# Antibody Fv variants against a bacterial MSMEG_0570 family protein

Target, an MSMEG_0570 family protein: MPEVDFRIRWPDGSEETCYSPSTAIRTYLSAGTSYPLRDFMDRSLAGLDLAAQRVEAKYGFRCTSADAQAARLTARAAEFSPEETIKCLSMT

Starting Fv: VH: QVQLVQSGAEVKKPGASVKVSCKAFGYTFTTYAIHWVRQAPGQGLEWVGWIYNRYGVTKYAQKFQGRVTMTRDTSISTAYMELSRLRSDDTAVYYCARKGLYGTGEGVSWGQGTMVTVSS VL: DIQMTQSPSSVSASVGDRVTIACQASQYISKYLNWYQQRPGKAPQLLIYKASSLKSGVPSRFSGSGSGTDFTLTINSLQPEDFATYYCQQDYRLNYTFGGGTKLEIK

A model of the two together, with the target as the first chain:
Amino acid sequence: MPEVDFRIRWPDGSEETCYSPSTAIRTYLSAGTSYPLRDFMDRSLAGLDLAAQRVEAKYGFRCTSADAQAARLTARAAEFSPEETIKCLSMT
Amino acid sequence: QVQLVQSGAEVKKPGASVKVSCKAFGYTFTTYAIHWVRQAPGQGLEWVGWIYNRYGVTKYAQKFQGRVTMTRDTSISTAYMELSRLRSDDTAVYYCARKGLYGTGEGVSWGQGTMVTVSS
Amino acid sequence: DIQMTQSPSSVSASVGDRVTIACQASQYISKYLNWYQQRPGKAPQLLIYKASSLKSGVPSRFSGSGSGTDFTLTINSLQPEDFATYYCQQDYRLNYTFGGGTKLEIK
């Protein structure tokens, strides 16, 4: 499956590259778009869960990398208010 | 109906640990957080921390950092809070509460509470 | 951490009275403030979320207001079952904090 990297900017200005094992994340996030953190988390966790489901359906095992990415996002997001802004910078 | 059922009362000596359980019924356990809140006798409510059940991600109040561990077992829809190196001022009722991690308070539901008594 | 200051710490009132309880946040929290009622020996119960939204089943004599840092809970025409302790709590940040509580006692 085509993997997707998506780069984000947190409310404090820090940036990181996130990983999805499939293109499912493109249904939920758009490059160049800013989101309220609450909305970004709903979208990104849904997209990563769908990506993990697609890997499981095709290969017979759940992608632990997608779950690890979701857990890291959840932990990092807890440092900010749900109303603060996060930006999806790019998707490749 | 949403229901949270907690383990029974505990009596502990200073220096020991206690582990309280919170079993969930009536909703999809993995899509919510479980918060832990305590209340010493005659005192107000004090937030201890939360665990997000799907991924096991935790956040603890600074006061409890290093002494509290929150875990869950998704196969039996149960969250746990373990508090170590107990002191007499840890005597309190410990509540679990369900809440959406980023949701408003509307969906909150509370367990019945677990009395933990720490005495010599 | 965001500190929540409630006032008064206690109030005596009669059935039928109007009571107002104040809650102040140490920093901006928008409308992300909840109010809980707690009867002795029982778990807290949600009354109001997002500053002013009544939880389903809560009597209309309860109301909440405020935004930013200053919030109030108002109880119009007190009933015997309203004598309890009330707590505010912010959920603007995921490090939740509670006010110190206000004990409402029968006069």

The site combines helical target residues, including Arg38, Met41, Asp49 and an alanine-rich stretch from Asp67 to Glu79, with loop residues Arg62 and Phe80 to Glu84. At the start, heavy-chain CDR-H2 lies along the alanine-rich stretch, CDR-H3 reaches Arg38 and Met41, and the light chain mainly meets the loop around Ser81 and Glu83. Residues are numbered sequentially along each chain, not by an antibody scheme. All structures and binding outcomes here come from computation, and none is measured.

## 1. Heavy-chain Tyr55Leu and light-chain Ser30Leu

Heavy-chain Tyr55Leu with light-chain Ser30Leu ranks far lower than the starting design, which remains the running best. Tyr55, in CDR-H2, rests against target Leu45, Asp67, Ala70 and Ala71, while Ser30, in CDR-L1, hydrogen-bonds to target Glu83. Leucine offers neither a broad ring nor a hydroxyl, so either loss could matter. The variant cannot be placed reliably on the target.

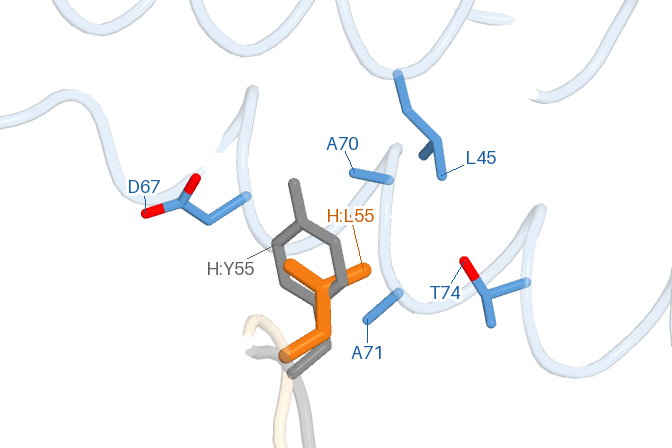
Heavy-chain Tyr55Leu, with the old side chain gray, the new one orange, and target Leu45, Asp67, Ala70, Ala71 and Thr74 blue. In every panel, a dashed line is a polar contact in that particular model; only those that persist from model to model count as bonds in the text.

## 2. Light-chain Tyr32Arg

Light-chain Tyr32Arg is predicted to bind more tightly and becomes the running best. The CDR-L1 tyrosine hydrogen-bonds to target Arg38 and Glu83, whereas arginine forms a salt bridge with Glu83 and lies against Pro82. Elsewhere, heavy-chain Lys59 gains a hydrogen bond to the target Ala78 backbone and light-chain Arg93 gains contact with target Glu79 and a backbone hydrogen bond to Ser81, although light-chain Tyr92 loses its packing there. The gains plausibly outweigh repulsion from nearby target Arg38.

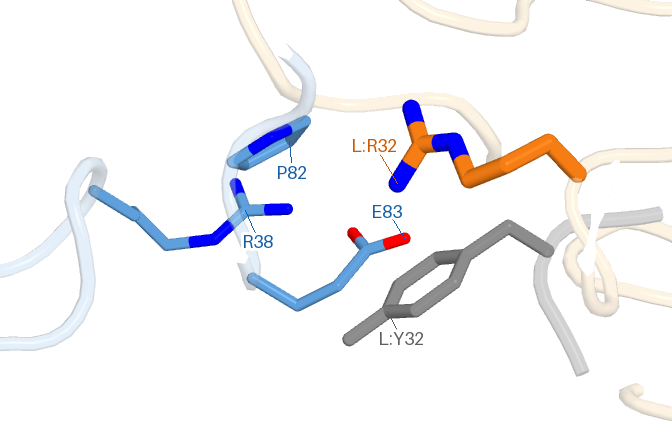
Light-chain Tyr32Arg beside target Arg38, Pro82 and Glu83.

## 3. Light-chain Arg93Ile

Light-chain Arg93Ile ranks lower than the running best and is dropped. In CDR-L3, Arg93 runs along target Glu79, Phe80 and Ser81, hydrogen-bonds to Ser81 through its backbone, and forms a salt bridge with Glu84. Isoleucine keeps no lasting contact, suggesting that a short hydrophobic branch poorly suits this acidic stretch.

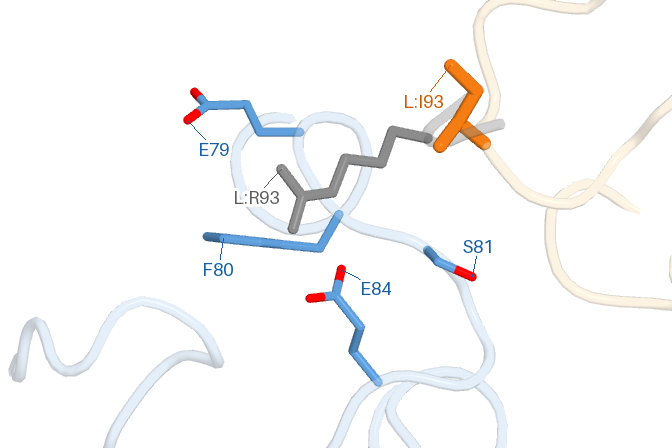
Light-chain Arg93Ile with target Glu79, Phe80, Ser81 and Glu84.

## 4. Heavy-chain Tyr52His and Leu101Gly

With heavy-chain Tyr52His and Leu101Gly, the Fv is predicted to bind far more weakly, and neither change is kept. Tyr52 in CDR-H2 sits against target Thr74, which Leu101 in CDR-H3 only grazes. No dependable arrangement of the complex emerges for the variant. A smaller, more polar ring or a more flexible loop could be responsible, but the trial cannot separate them.

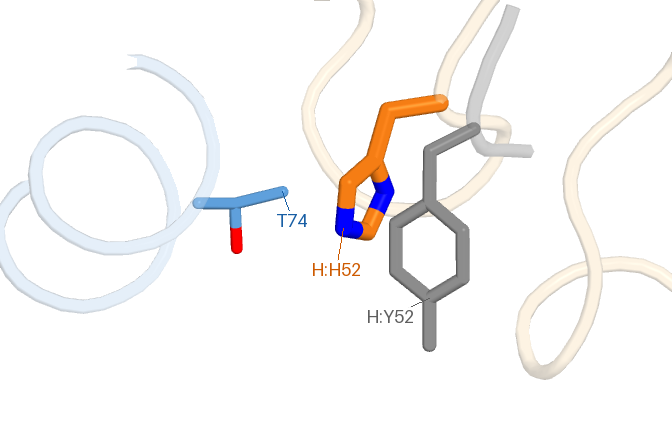
Heavy-chain Tyr52His near target Thr74, with the variant overlaid on the earlier design's pose.

## 5. Light-chain Ser30Arg

Light-chain Ser30Arg ranks far lower and is discarded. In the running best, Ser30 makes only glancing contact with target Glu83. Arginine might seem a natural partner for that acid, yet the variant's binding geometry is uncertain. Crowding or repulsion near light-chain Arg32 is possible, though the contacts establish no cause.

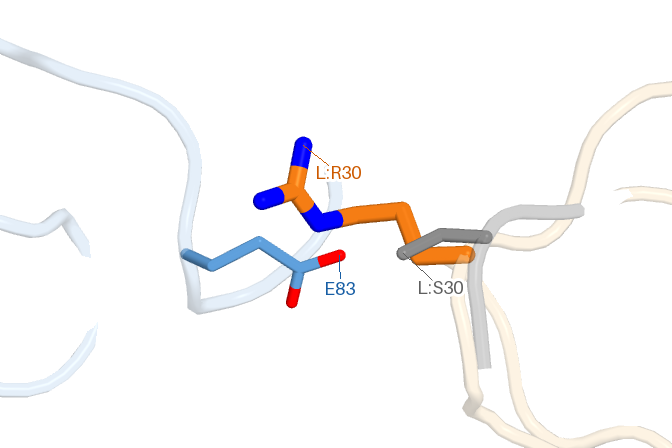
Light-chain Ser30Arg near target Glu83, with the variant superposed on the earlier design's pose.

## 6. Heavy-chain Arg54Ser

Heavy-chain Arg54Ser is predicted to bind far more weakly, so the running best stands. Arg54, in CDR-H2, forms a salt bridge with target Asp49 despite lying close to target Arg62. Serine lacks the charge and reach for that pairing, and the variant has no trustworthy placement, suggesting that the bridge helps anchor the loop.

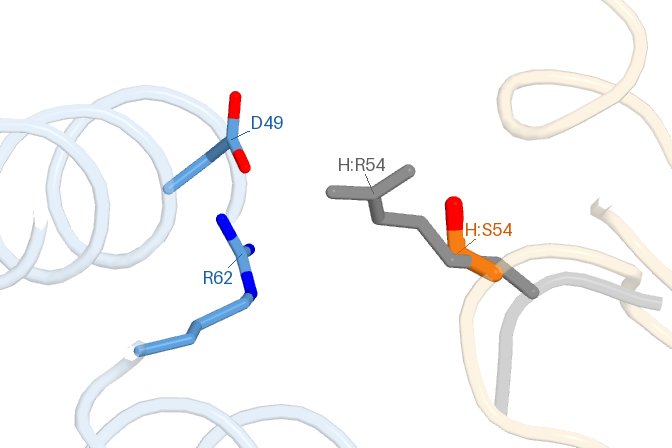
Heavy-chain Arg54Ser with target Asp49 and Arg62.

## 7. Light-chain Arg93Ser

Light-chain Arg93Ser ranks lower and is not carried forward. Serine sustains none of arginine's contacts with target Glu79 to Ser81 or Glu84. The Fv also shifts, and light-chain Arg32 loses contact with target Pro82. Since polar and hydrophobic replacements both fall short, arginine's length or charge probably matters.

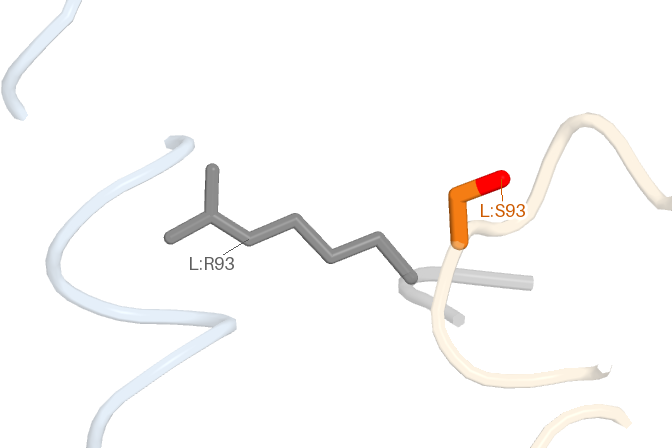
Light-chain Arg93Ser, with the old binder overlaid on the new pose and no target residue near enough to draw.

## 8. Heavy-chain Arg54Lys and Tyr102Phe

Together, heavy-chain Arg54Lys and Tyr102Phe rank higher, and both enter the running best. Lysine preserves the salt bridge to target Asp49, still near Arg62. In CDR-H3, phenylalanine retains tyrosine's packing against target Arg38, Met41 and Pro82 and adds Ala77, so removing the hydroxyl may suit this largely nonpolar patch. Contacts also redistribute: light-chain Ser30 and Tyr92 regain hydrogen bonds to target Glu83 and Ser81, respectively, while light-chain Arg93 loses its bond to Ser81. Neither change can be credited alone.

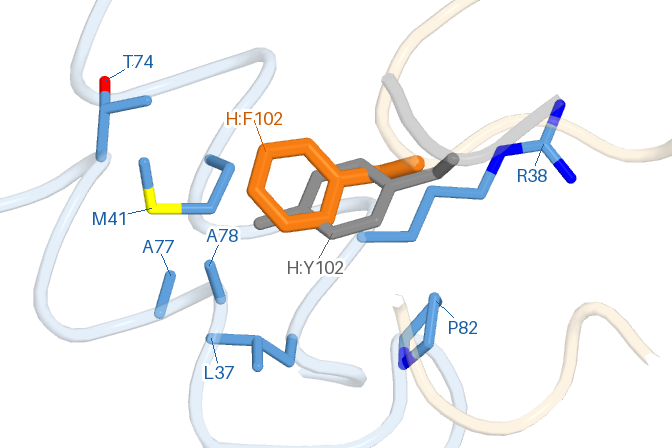
Heavy-chain Tyr102Phe among target residues including Arg38, Met41, Ala77 and Pro82.

## 9. Light-chain Asn95Pro

Light-chain Asn95Pro is predicted to bind more weakly and is set aside. Neither residue at this CDR-L3 position consistently touches the target. However, heavy-chain Tyr55 loses contact with target Asp67, and heavy-chain Lys59 loses its hydrogen bond to target Ala78. Proline restricts the backbone and may disturb the neighboring heavy chain indirectly.

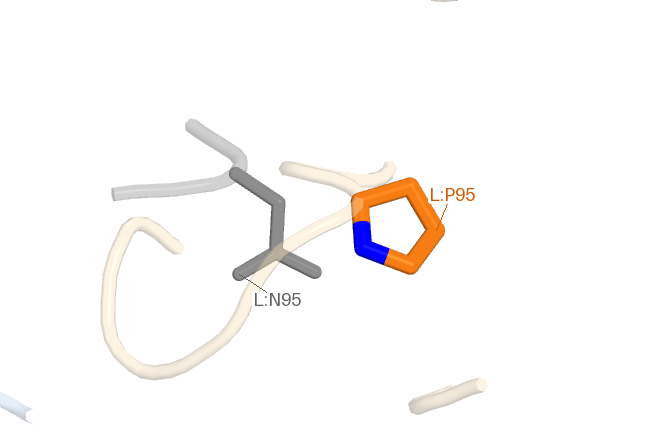
Light-chain Asn95Pro, with no target residue close enough to show.

## 10. Heavy-chain Lys59Arg

Heavy-chain Lys59Arg ranks about level with the running best, which keeps its lysine. In CDR-H2, lysine hydrogen-bonds to the backbone of target Ala78, whereas arginine bonds to that of Ala75 and leans on Ala78. The long hydrogen-bond donors appear roughly interchangeable here.

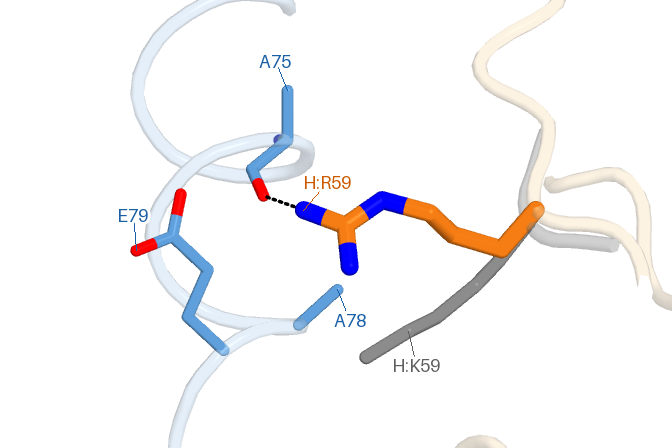
Heavy-chain Lys59Arg beside target Ala75, Ala78 and Glu79.

## 11. Heavy-chain Gly100Lys

With heavy-chain Gly100Lys, the Fv is predicted to bind more tightly and becomes the running best. Neither glycine nor lysine makes persistent target contact from this CDR-H3 position, so contacts do not explain the gain. Reduced loop flexibility and longer-range attraction to the acidic target surface are possibilities.

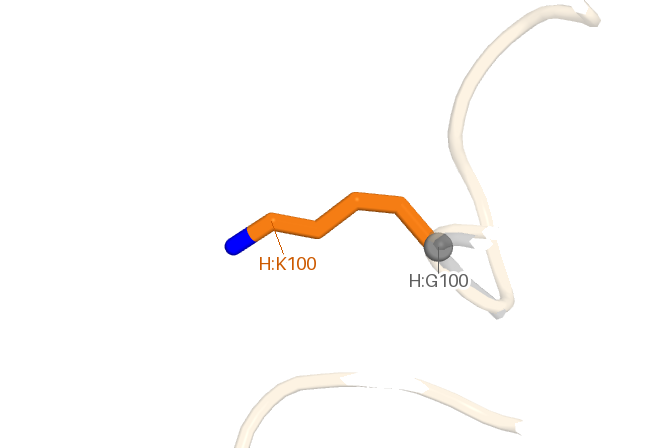
Heavy-chain Gly100Lys, with no target residue within drawing range.

## 12. Heavy-chain Lys54Asn and Val57Ile

Combining heavy-chain Lys54Asn and Val57Ile gives a lower rank, and both are dropped. Asparagine gives up the salt bridge to target Asp49, while isoleucine covers target Ala71, Thr74 and Ala75 just as valine does in CDR-H2. The lost charge is a plausible cause, consistent with Arg54Ser, but a cost from the larger isoleucine cannot be excluded.

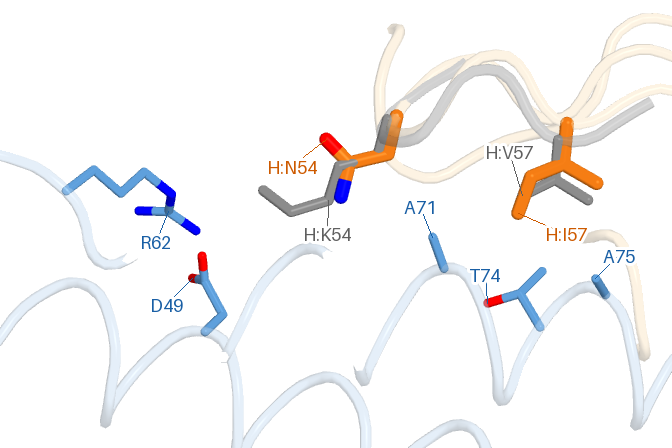
Heavy-chain Val57Ile and Lys54Asn with target Asp49, Arg62, Ala71, Thr74 and Ala75.

## 13. Heavy-chain Tyr55Arg and light-chain Asp91Asn

Heavy-chain Tyr55Arg with light-chain Asp91Asn ranks far lower, leaving the running best unchanged. Tyrosine covers target Asp67, Ala70 and Ala71. Arginine keeps Ala70 and forms a salt bridge with Asp67, but leaves Ala71 and approaches positively charged Arg62. Heavy-chain Lys59 also loses its hydrogen bond. In CDR-L3, aspartate and asparagine alike only brush target Pro82. Poorer packing and repulsion may outweigh the new bridge, although the light-chain change could contribute.

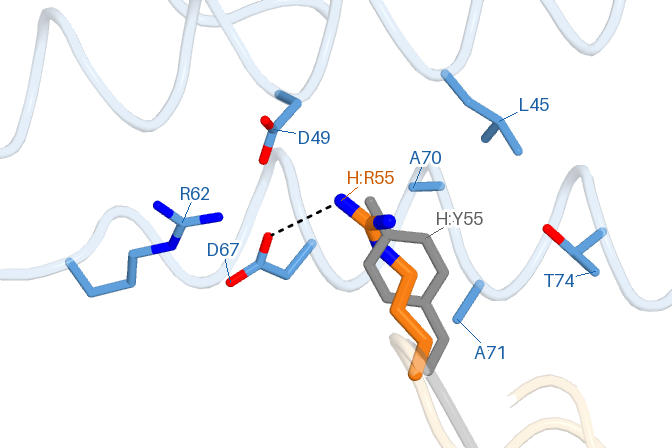
Heavy-chain Tyr55Arg among target residues including Arg62, Asp67, Ala70 and Ala71.

## 14. Heavy-chain Tyr52Leu and Tyr55Phe

The variant with heavy-chain Tyr52Leu and Tyr55Phe is predicted to bind more weakly and is not retained. Position 52 still meets target Thr74, and position 55 still meets Asp67, Ala70 and Ala71. These unchanged contacts leave the decline unexplained, though finer shape matching or the missing hydroxyls may matter.

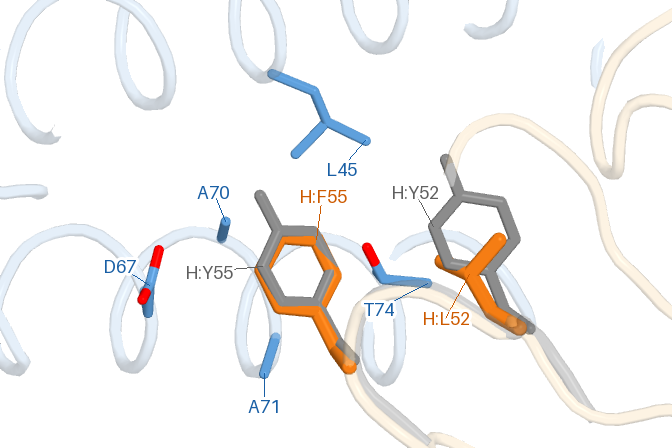
Heavy-chain Tyr55Phe and Tyr52Leu with target Leu45, Asp67, Ala70, Ala71 and Thr74.

## 15. Light-chain Tyr92Arg

Light-chain Tyr92Arg ranks lower, so tyrosine stays. Arginine keeps this CDR-L3 position's packing and backbone hydrogen bond with target Ser81 and adds a side-chain bond to it. Heavy-chain Phe102 gains a backbone hydrogen bond to target Arg38, but light-chain Leu94 loses contact with target Pro82. The added bonds may not repay the lost packing or the cost of another charge beside light-chain Arg93.

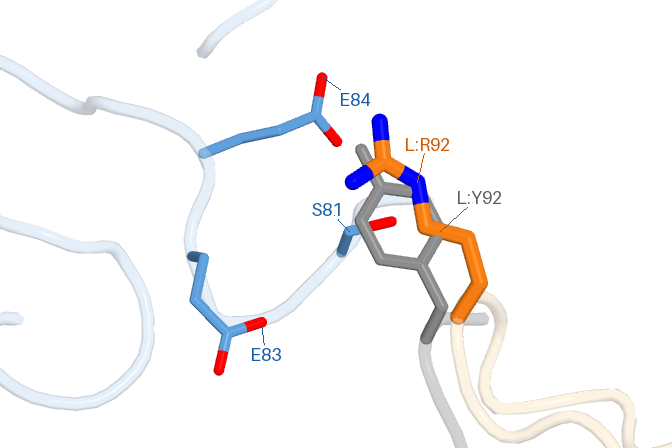
Light-chain Tyr92Arg beside target Ser81, Glu83 and Glu84.

## The final design and the target's preferences

The overall best carries heavy-chain Arg54Lys, Gly100Lys and Tyr102Phe with light-chain Tyr32Arg. It ranks far higher than the start, and its interface is predicted with confidence.

Final Fv: VH: QVQLVQSGAEVKKPGASVKVSCKAFGYTFTTYAIHWVRQAPGQGLEWVGWIYNKYGVTKYAQKFQGRVTMTRDTSISTAYMELSRLRSDDTAVYYCARKKLFGTGEGVSWGQGTMVTVSS VL: DIQMTQSPSSVSASVGDRVTIACQASQYISKRLNWYQQRPGKAPQLLIYKASSLKSGVPSRFSGSGSGTDFTLTINSLQPEDFATYYCQQDYRLNYTFGGGTKLEIK

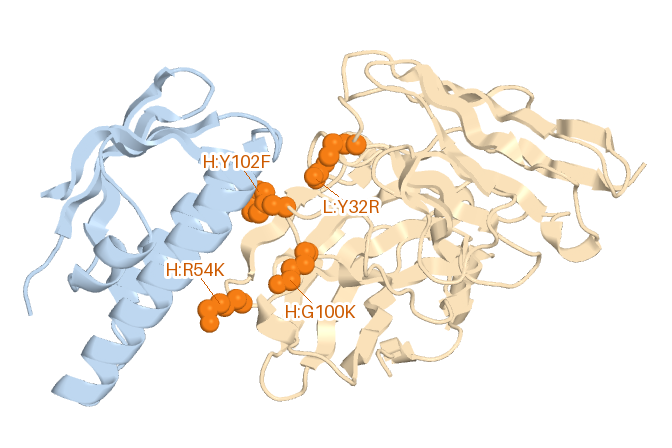
The final complex, with the target pale blue, the binder pale orange, and side chains that differ from the start as orange spheres.

Against the target's helices, the predictions favor aromatic and nonpolar heavy-chain residues: Trp50 on Ala78, Tyr52 on Thr74, Tyr55 over Asp67, Ala70 and Ala71, Val57 along Ala71, Thr74 and Ala75, and Phe102 by Met41 and Ala77. They also favor long, positive heavy-chain side chains at position 54 for target Asp49 and at 59 for the target backbone, plus lysine at 100 despite its lack of steady contact.

At the acidic loop, they favor light-chain arginines at 32 and 93, facing target Glu83 and Glu84, alongside light-chain Ser30, Tyr92 and Leu94. They disfavor bulky replacements for light-chain Ser30, shorter neutral residues at heavy-chain 54 or light-chain 93, and proline at light-chain 95. Replacing heavy-chain Tyr52 or Tyr55 also looks unfavorable, though only paired changes test this. Positive charge helps only in particular places: variants with arginine at light-chain 30 or 92, or heavy-chain 55, all rank lower.